An asparagine flanked by a leucine and two lysines marks the site examined on the target, 8-oxo-dGTP diphosphatase. The starting design was a minibinder of 85 residues. All structures and outcomes described here were computed, and remain plausible predictions that no experiment has checked.

Target sequence: MNLPENKELHRIVATCIVYKNGKYLITKRALNKKAWPGLWTVPGGGLSIDDYINEPANDHGVWYNALEKTLRRELMEEVGLEVGEIKYLLDMTFIRPDKIPVVTLSFYAPWKSGEVRLNPESIDHAWVSLEEARKYELIAGIIDEIEAVDKILKK

Starting binder sequence: GYKIKMLNGQPSEVTILGYIFEFKEDDEVSGWYSGQATLKDGKTLYVLTSNENEASVAYDDKIVEQPNDEAAFAFAEKIIEEVDQ

Predicted starting complex, target first:
């Protein structure tokens, strides 16, 4: 494997499994995406300094909860939704084909308000039960994450 | 025929039969670019190019890989001709 030069620099991505009435939101990726075009996924996106830099830092020069801001921005931009409390599920790491290391943090949250309104990043959406989700062509691993959330919520 | 504007050695705007494809780099995969146009049937035609010798065209939920940028432009031209006739 040809590893990146700076082994500690990672792109930070967050995703959110949004649930409503026993169903989970999945979206179909637009066909102009190089990675996984037309496959189904959950909403998410990359951390940007724009999610915090335009707000004052606290007395210690720190911005807390930037990933939550990223997730709430991505949810509003990609699917037009507000969610309740965002909870951590798991993390995963991988190296992209262009050698960029990535940490993806997976979260889940209840739907709070809004009707799905897609931006150009997605060409379709569906609210699906766990069993219905198994019938979709999801990016590998997403079904396991939805199953994990389903088990948590049904306890 | 196509009219191609270059920026930094890459197509930045391609005009195919009057349709303008403005290319932007993919936000997830470096070295890939896409442009799009809405055809007369209301469907979006996508053209993807790369820094390497790879490209693709997507239309009507189908993705067709192409061996290079010029082949992708020619394939998109054929789609436009079929839709616009």
């Amino acid at each position: 494997m040809n590893l990146p030069e700076n082994k500690e620099l990672h792109r930070i991505v967050a995703t959110c499994i949004v649930y409503k009435n026993g169903k989970y939101l999945i979206t179909k990726r637009a066909l102009n995406k190089k990675a996984w075009p037309g496959l189904w996924t959950v909403p998410g996106g990359g951390l940007s300094i724009d999610d915090y830099i335009n707000e004052p830092a606290n007395d210690h020069g720190v911005w807390y909860n930037a990933l939550e801001k990223t997730l709430r921005r991505e949810l509003m931009e990609e699917v037009g939704l507000e969610v309740g409390e965002i909870k951590y599920l798991l993390d995963m790491t991988f190296i992209r084909p262009d050698k960029i290391p990535v940490v993806t943090l997976s979260f889940y949250a209840p739907w709070k308000s809004g009707e799905v309104r897609l931006n150009p990043e997605s060409i379709d959406h569906a609210w699906v039960s766990l069993e219905e989700a198994r019938k979709y062509e999801l990016i590998a691993g997403i079904i396991d994450e939805i199953e994990a959330v389903d088990k948590i919520l049904k306890k | 025929g196509y009219k191609i504007k270059m920026l930094n050695g890459q197509p930045s705007e391609v005009t195919i039969l009057g349709y303008i494809f403005e290319f932007k780099e993919d936000d997830e995969v470096s070295g890939w670019y896409s442009g799009q146009a809405t055809l007369k049937d209301g469907k979006t035609l996508y053209v993807l190019t790369s820094n390497e010798n790879e490209a693709s065209v997507a239309y009507d939920d189908k993705i067709v890989e192409q061996p290079n940028d010029e082949a992708a432009f020619a394939f998109a031209e054929k789609i436009i001709e079929e839709v616009d006739q």

That asparagine, Asn32, lay in a target loop with Leu31, Lys33 and Lys34. The binder met this stretch with a sheet face and an acidic loop spanning positions 26 to 30. Each round edited the best binder so far, called the parent, and was compared with it.

## Round 1: positions 28, 34, 48 and 61

Glutamate 28 to glutamine, serine 34 to tyrosine, leucine 48 to methionine and aspartate 61 to asparagine were together predicted to destabilize the complex severely. The variant could not be docked reliably, leaving its contacts unknown. Neutral glutamine could not have kept the salt bridge between binder Glu28 and target Arg29, and tyrosine may have crowded target Asn32. The starting design remained the parent.

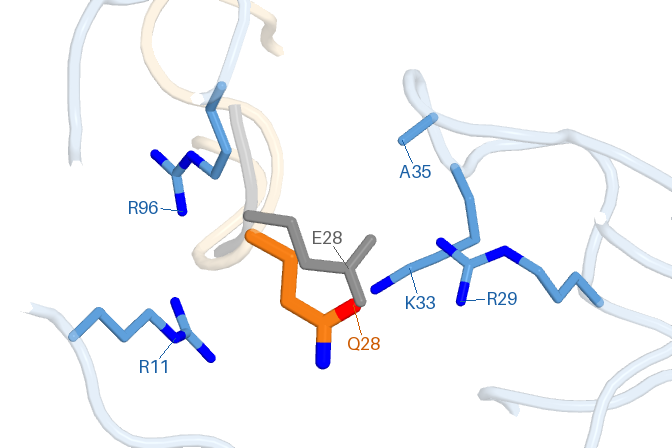
Glutamate 28 to glutamine, overlaid on the parent's pose near target Arg29 and Arg96, with the old side chain gray, the new one orange and target residues blue. The close-ups each come from a single predicted structure, whose polar contacts are dashed; the text goes by what most predictions agree on, which may be fewer bonds.

## Round 2: positions 7, 48 and 64

The combination of leucine 7 to lysine, leucine 48 to isoleucine and valine 64 to isoleucine was predicted to improve binding, and became the parent. Only binder position 48, in a strand, touched the target, resting against Asn32 before and after. Binder Ser34 now packed against that asparagine and hydrogen-bonded to it, and Glu28 settled against target Lys33, although Ser30 lost a backbone hydrogen bond to target Asp98. Isoleucine, which suits strands, may have seated the sheet better, but its contribution was not isolated.

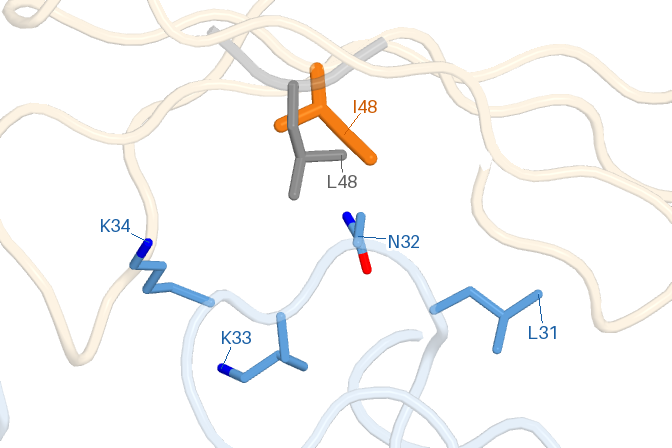
Leucine 48 to isoleucine, beside target Leu31 and Asn32.

## Round 3: positions 4, 7, 48 and 70

A weaker binder was expected from isoleucine 4 to phenylalanine, lysine 7 to phenylalanine, isoleucine 48 to threonine and glutamate 70 to aspartate, so the parent stood. Binder Thr48 only grazed target Asn32, and Glu28 no longer packed against target Lys33. Threonine branches like isoleucine but is smaller and polar, suggesting that branching alone was insufficient. The other edits lay outside the interface.

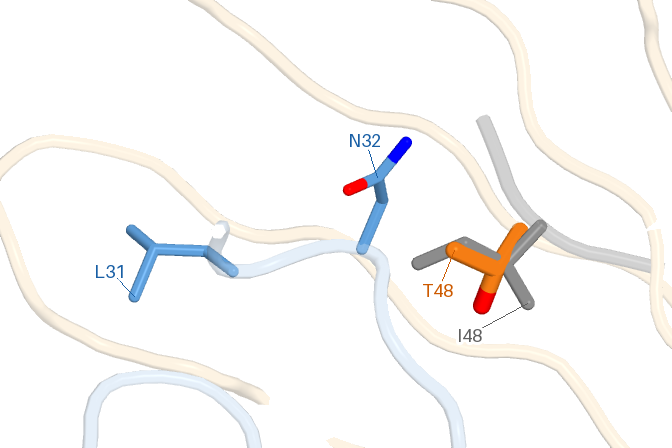
Isoleucine 48 to threonine, with target Leu31 and Asn32.

## Round 4: position 29

Valine 29 to tyrosine, made alone, was predicted to stabilize the complex and was carried forward. In the binder's loop, valine had touched only target Lys34, whereas tyrosine also reached target Asp98. An aromatic ring offers a broad face to the hydrocarbon stem of a lysine, and its longer reach probably helped it span two target loops.

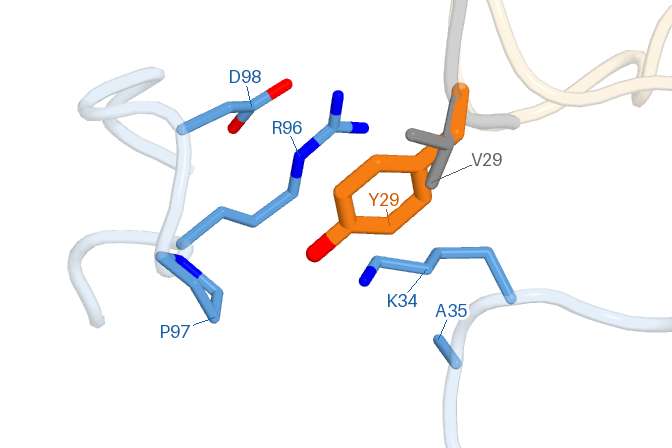
Valine 29 to tyrosine, with target Lys34, Arg96 and Asp98.

## Round 5: positions 29, 46, 61 and 63

Tyrosine 29 to serine, tyrosine 46 to histidine, aspartate 61 to glutamate and isoleucine 63 to methionine were predicted to impair binding greatly, and were discarded. Binder Ser29 fell short of target Asp98, His46 lost target Leu31, and Met63 merely brushed target Pro37, where isoleucine had packed. The binder's Trp32 also lost a hydrogen bond to the backbone of target Asn32, and Ser34 packed less closely. Glu61 preserved a salt bridge to target Lys28, and Ser30 regained its bond to target Asp98, but the lost packing apparently mattered more.

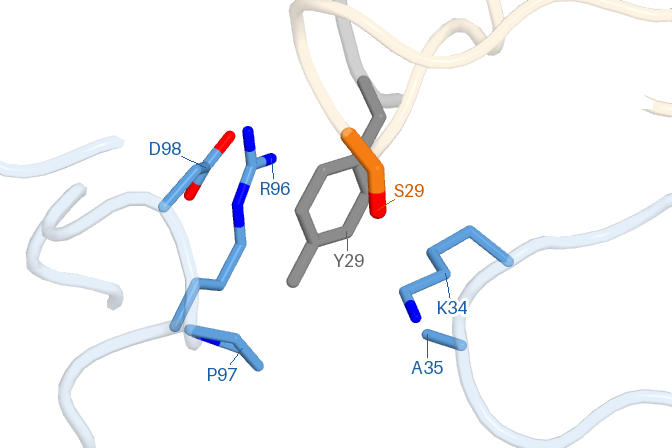
Tyrosine 29 to serine, with target Lys34 and Asp98.

## Round 6: positions 17, 29 and 56

Leucine 17 to glycine, tyrosine 29 to valine and serine 56 to arginine left predicted binding essentially unchanged, and the parent was kept. Binder Val29 held target Lys34 but lost Asp98, Arg56 brought a like charge near that lysine, and position 17 made no lasting contact. Both interface changes looked unfavorable, so the contacts did not explain the result.

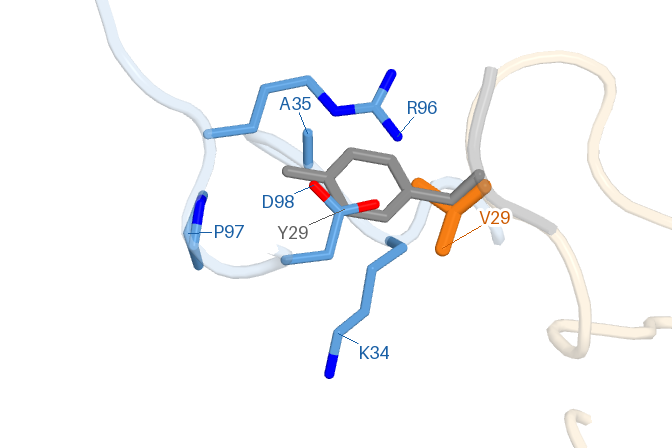
Tyrosine 29 to valine, near target Lys34 and Asp98.

## Round 7: positions 7, 20, 29 and 48

With lysine 7 to leucine, isoleucine 20 to threonine, tyrosine 29 to valine and isoleucine 48 to leucine, the design was expected to be a weaker binder and was dropped. Binder Val29 again lost target Asp98. Leu48 still met target Asn32, but the binder's Trp32 hydrogen bond and Ser34 packing there disappeared, as did a salt bridge from Asp26 to target Lys33. Since Val29 had been tolerated in round 6, Leu48 was a plausible cause, though the edits outside the interface could have contributed.

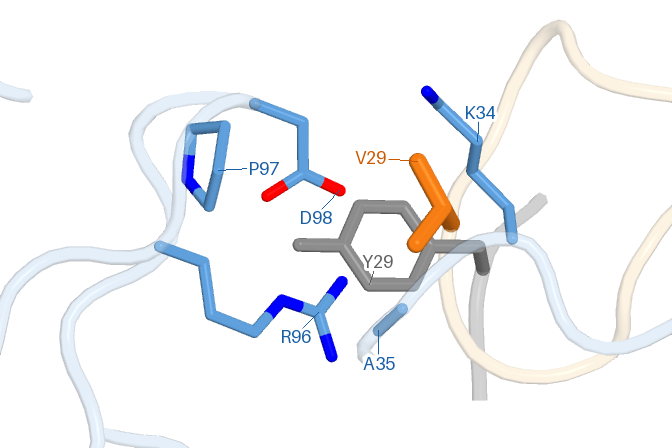
Tyrosine 29 to valine, with target Lys34, Arg96 and Asp98.

## Round 8: positions 27, 34, 46 and 54

Aspartate 27 to proline, serine 34 to histidine, tyrosine 46 to phenylalanine and glutamate 54 to aspartate were predicted to destabilize the complex markedly. Binder Pro27 gave up the salt bridge to target Lys33, and the shorter Asp54 lost the one to target Lys34. Target Asn32 lost its hydrogen bonds with binder positions 32 and 34. Phe46 still packed against target Leu31 and Asn32, so the polar losses were the likelier explanation. None of the edits was kept.

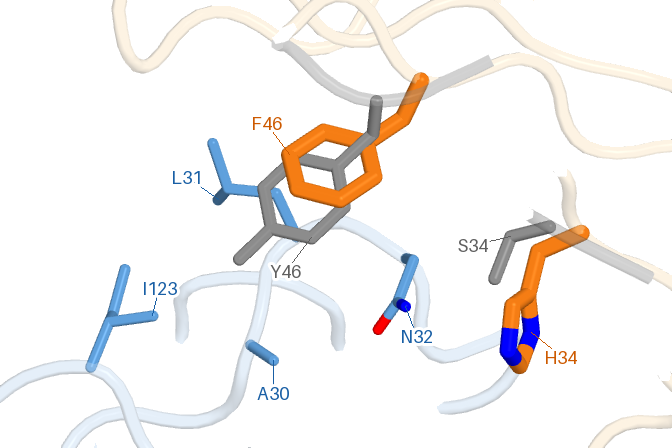
Tyrosine 46 to phenylalanine and serine 34 to histidine, with target Leu31 and Asn32.

## Round 9: positions 28, 34, 36 and 58

Binding was predicted to be severely impaired by glutamate 28 to threonine, serine 34 to leucine, glutamine 36 to asparagine and alanine 58 to glycine, and the parent stayed. No dependable binding arrangement emerged. The edits removed the charge that paired with target Arg29, the hydroxyl that bonded to target Asn32 and the methyl that rested on target Leu31. Any of these losses could have mattered.

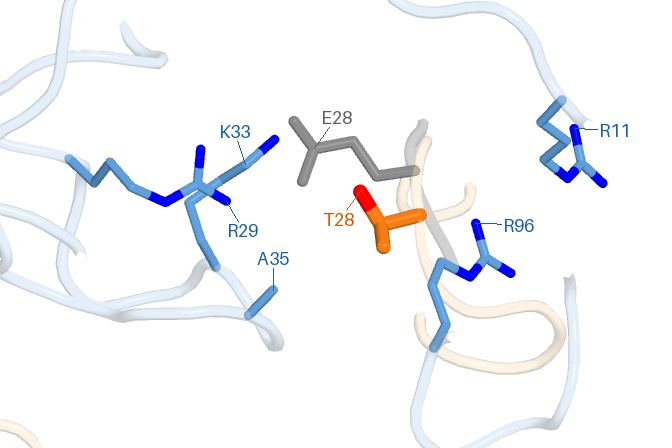
Glutamate 28 to threonine, with target Arg29, Lys33 and Arg96.

## Round 10: positions 32, 46 and 62

Tryptophan 32 to phenylalanine, tyrosine 46 to glycine and lysine 62 to tyrosine gave what was expected to be a much weaker binder, which was set aside. Binder Phe32 still lay against target Lys34 but lacked the ring NH needed to bond to the backbone of target Asn32. Gly46 lost all packing against target Leu31 and Asn32, and may also have loosened its strand. Binder position 62 lost a marginal contact, and Asp26 its salt bridge.

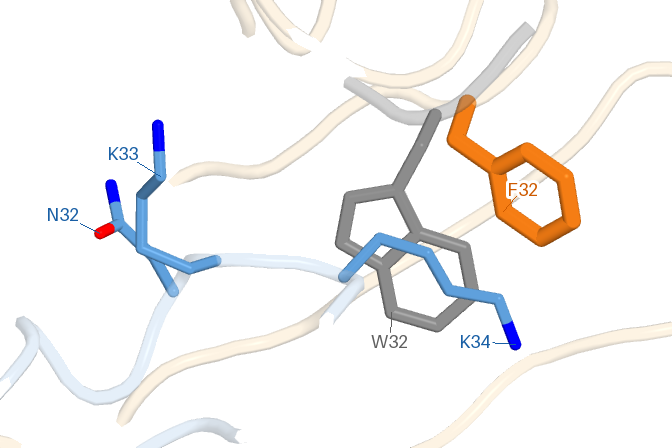
Tryptophan 32 to phenylalanine, with target Asn32, Lys33 and Lys34.

## Round 11: position 63

Isoleucine 63 to lysine was predicted to impair binding and was not retained. The lysine kept the strand's packing against target Pro37 and added hydrogen bonds to the backbone of target Leu31 and Lys33, but binder Trp32 lost its bond to target Asn32. The new bonds may not have repaid that loss, or the cost of confining a flexible, charged side chain beside a lysine-rich loop.

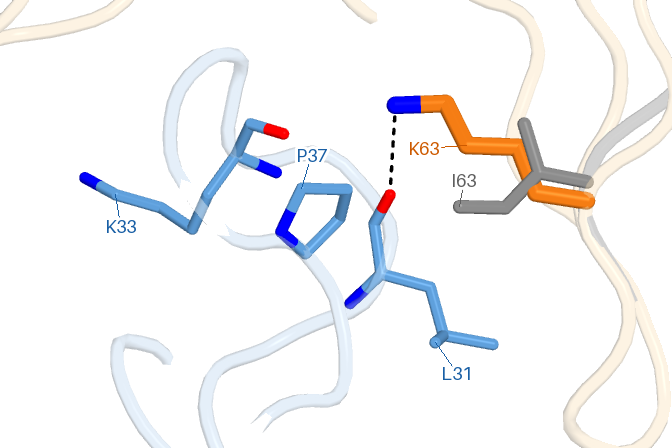
Isoleucine 63 to lysine, with target Leu31, Lys33 and Pro37.

## Round 12: positions 2, 29, 48 and 64

Tyrosine 2 to phenylalanine, tyrosine 29 to valine, isoleucine 48 to leucine and isoleucine 64 to valine were predicted to destabilize the complex, leaving the parent in place. Binder Val29 lost target Asp98, Trp32 and Ser34 lost their hydrogen bonds to target Asn32, and Asp26 lost its salt bridge to target Lys33. The resemblance to round 7 suggested that Ile48 helped align its neighbors, although leucine touched the same target residue.

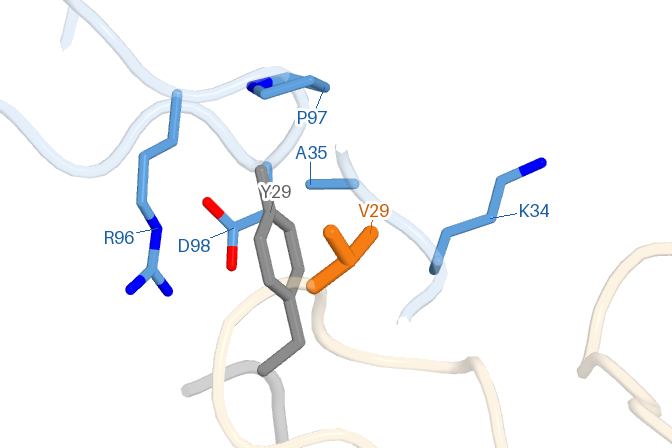
Tyrosine 29 to valine, beside target Lys34 and Asp98.

## Round 13: positions 27, 28, 58 and 61

A far weaker binder was expected after aspartate 27 to serine, glutamate 28 to serine, alanine 58 to leucine and aspartate 61 to tyrosine, and the variant was dropped. Binder Ser27 traded a salt bridge for hydrogen bonds to target Lys33 and Glu121. Ser28 kept the backbone bond to target Arg96, but the salt bridges to target Arg29 and Lys28 vanished. Binder Leu58 and Tyr61 both pressed against target Leu31, while Ile63 left target Pro37. Lost charge pairing and added bulk may both have contributed.

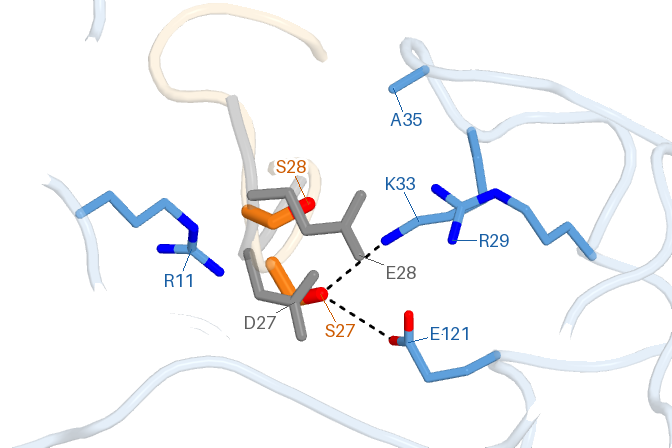
Glutamate 28 to serine and aspartate 27 to serine, with target Arg29, Lys33 and Glu121.

## Round 14: positions 3, 27, 36 and 56

Lysine 3 to threonine, aspartate 27 to serine, glutamine 36 to methionine and serine 56 to alanine were predicted to improve binding, and supplied the new parent. Binder Asp27 had paired with target Lys33 while sitting near the like-charged Glu121; neutral serine hydrogen-bonded to both. Binder Met36 packed against target Pro120, whereas glutamine had only skimmed target Asn32. Relieved repulsion and new nonpolar contact could each have helped. Positions 3 and 56 stayed clear of the target.

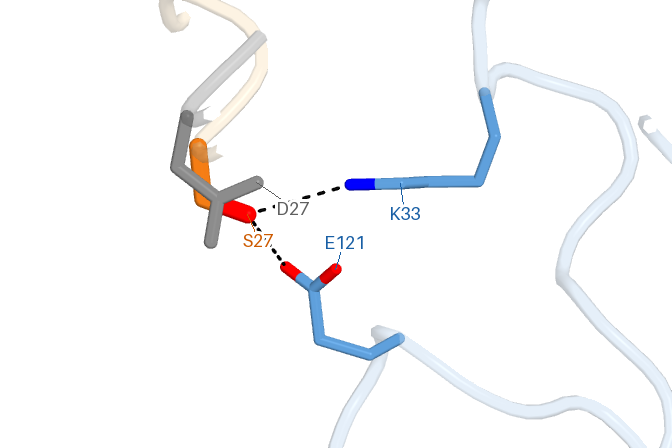
Aspartate 27 to serine, with target Lys33 and Glu121.

## Round 15: positions 28, 54, 58 and 61

Glutamate 28 to serine, glutamate 54 to lysine, alanine 58 to serine and aspartate 61 to glycine were predicted to destabilize the complex profoundly, and were not adopted. The variant's placement was too uncertain to assign contacts. In the parent, binder Glu28 had paired with target Arg29 and Lys33, Glu54 with target Lys34, and Asp61 with target Lys28. Removing these charges and reversing one probably undid the match to this basic surface.

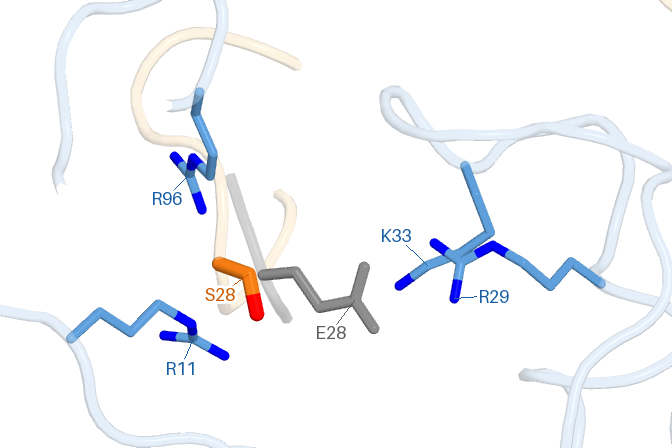
Glutamate 28 to serine, overlaid on the parent's pose near target Arg29, Lys33 and Arg96.

## Round 16: positions 2, 4, 7 and 29

No appreciable change in binding was predicted for tyrosine 2 to phenylalanine, isoleucine 4 to valine, lysine 7 to leucine and tyrosine 29 to valine, so the parent stood. The first three lay in a strand that made no lasting target contact. Binder Val29 kept target Lys34 but gave up tyrosine's packing against Arg96 and Asp98. As in round 6, the benefit of tyrosine seemed to depend on the surrounding sequence.

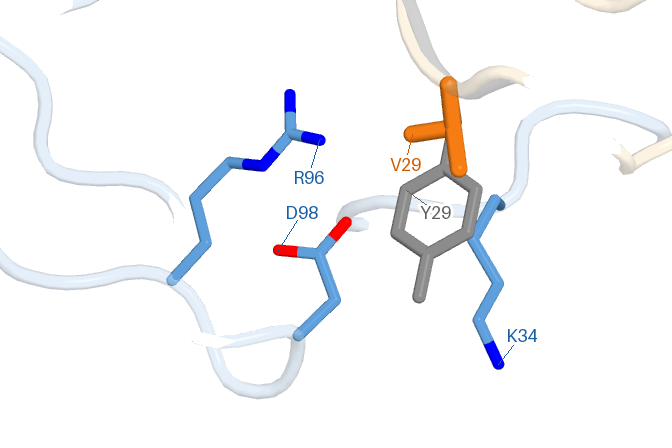
Tyrosine 29 to valine, among target Lys34, Arg96 and Asp98.

## Round 17: position 58

Alanine 58 to threonine was predicted to impair binding and was not kept. Both side chains packed against target Leu31, so the contacts alone gave no explanation. A small nonpolar group may fit this strand position best, consistent with the glycine, leucine and serine variants, though those carried other edits.

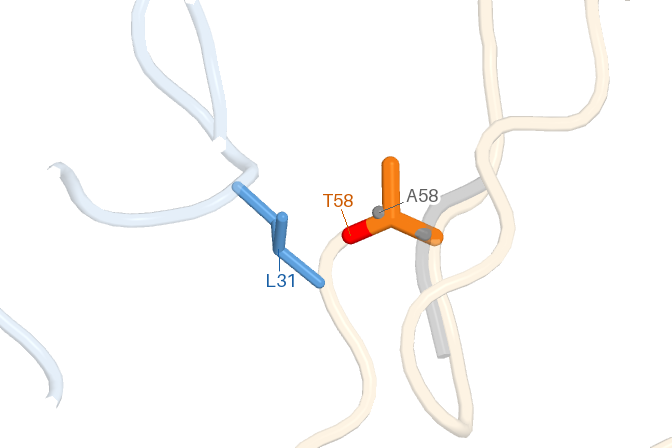
Alanine 58 to threonine, against target Leu31.

## What the predictions favored

The best design came from round 14 and combined the edits of rounds 2, 4 and 14. It was expected to be a much stronger binder than the start, and its interface was modelled with confidence.

Final binder sequence: GYTIKMKNGQPSEVTILGYIFEFKEDSEYSGWYSGMATLKDGKTLYVITSNENEAAVAYDDKIIEQPNDEAAFAFAEKIIEEVDQ

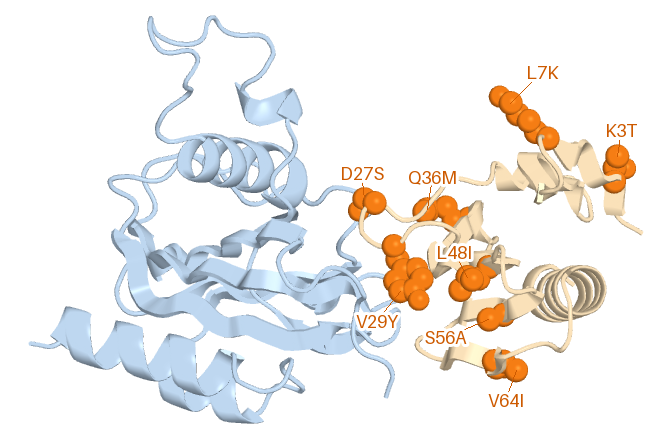
The whole final complex, with the target pale blue, the binder pale orange and side chains that differ from the start as orange spheres.

The predictions favored a close fit around target Leu31 and Asn32. Binder Trp32 and the small Ser34 supplied hydrogen bonds, while aromatic Tyr46, nonpolar Ile48 and compact Ala58 provided packing. Binder Ile63 and Met36 offered nonpolar surfaces to target Pro37 and Pro120. Tyr29 extended the contact from target Lys34 to Arg96 and Asp98, though valine sometimes served as well.

Around this core, the predictions favored acids at binder positions 26, 28, 54 and 61, facing target Lys33, Arg29, Lys34 and Lys28, respectively, and a neutral hydrogen-bonding residue at 27, near target Glu121. They argued against stripping away those acids, shrinking position 46, replacing Ile48 or Ala58, and placing lysine at 63. The preferences at 58 and 63 rested on single edits, while most others were inferred from edits made together.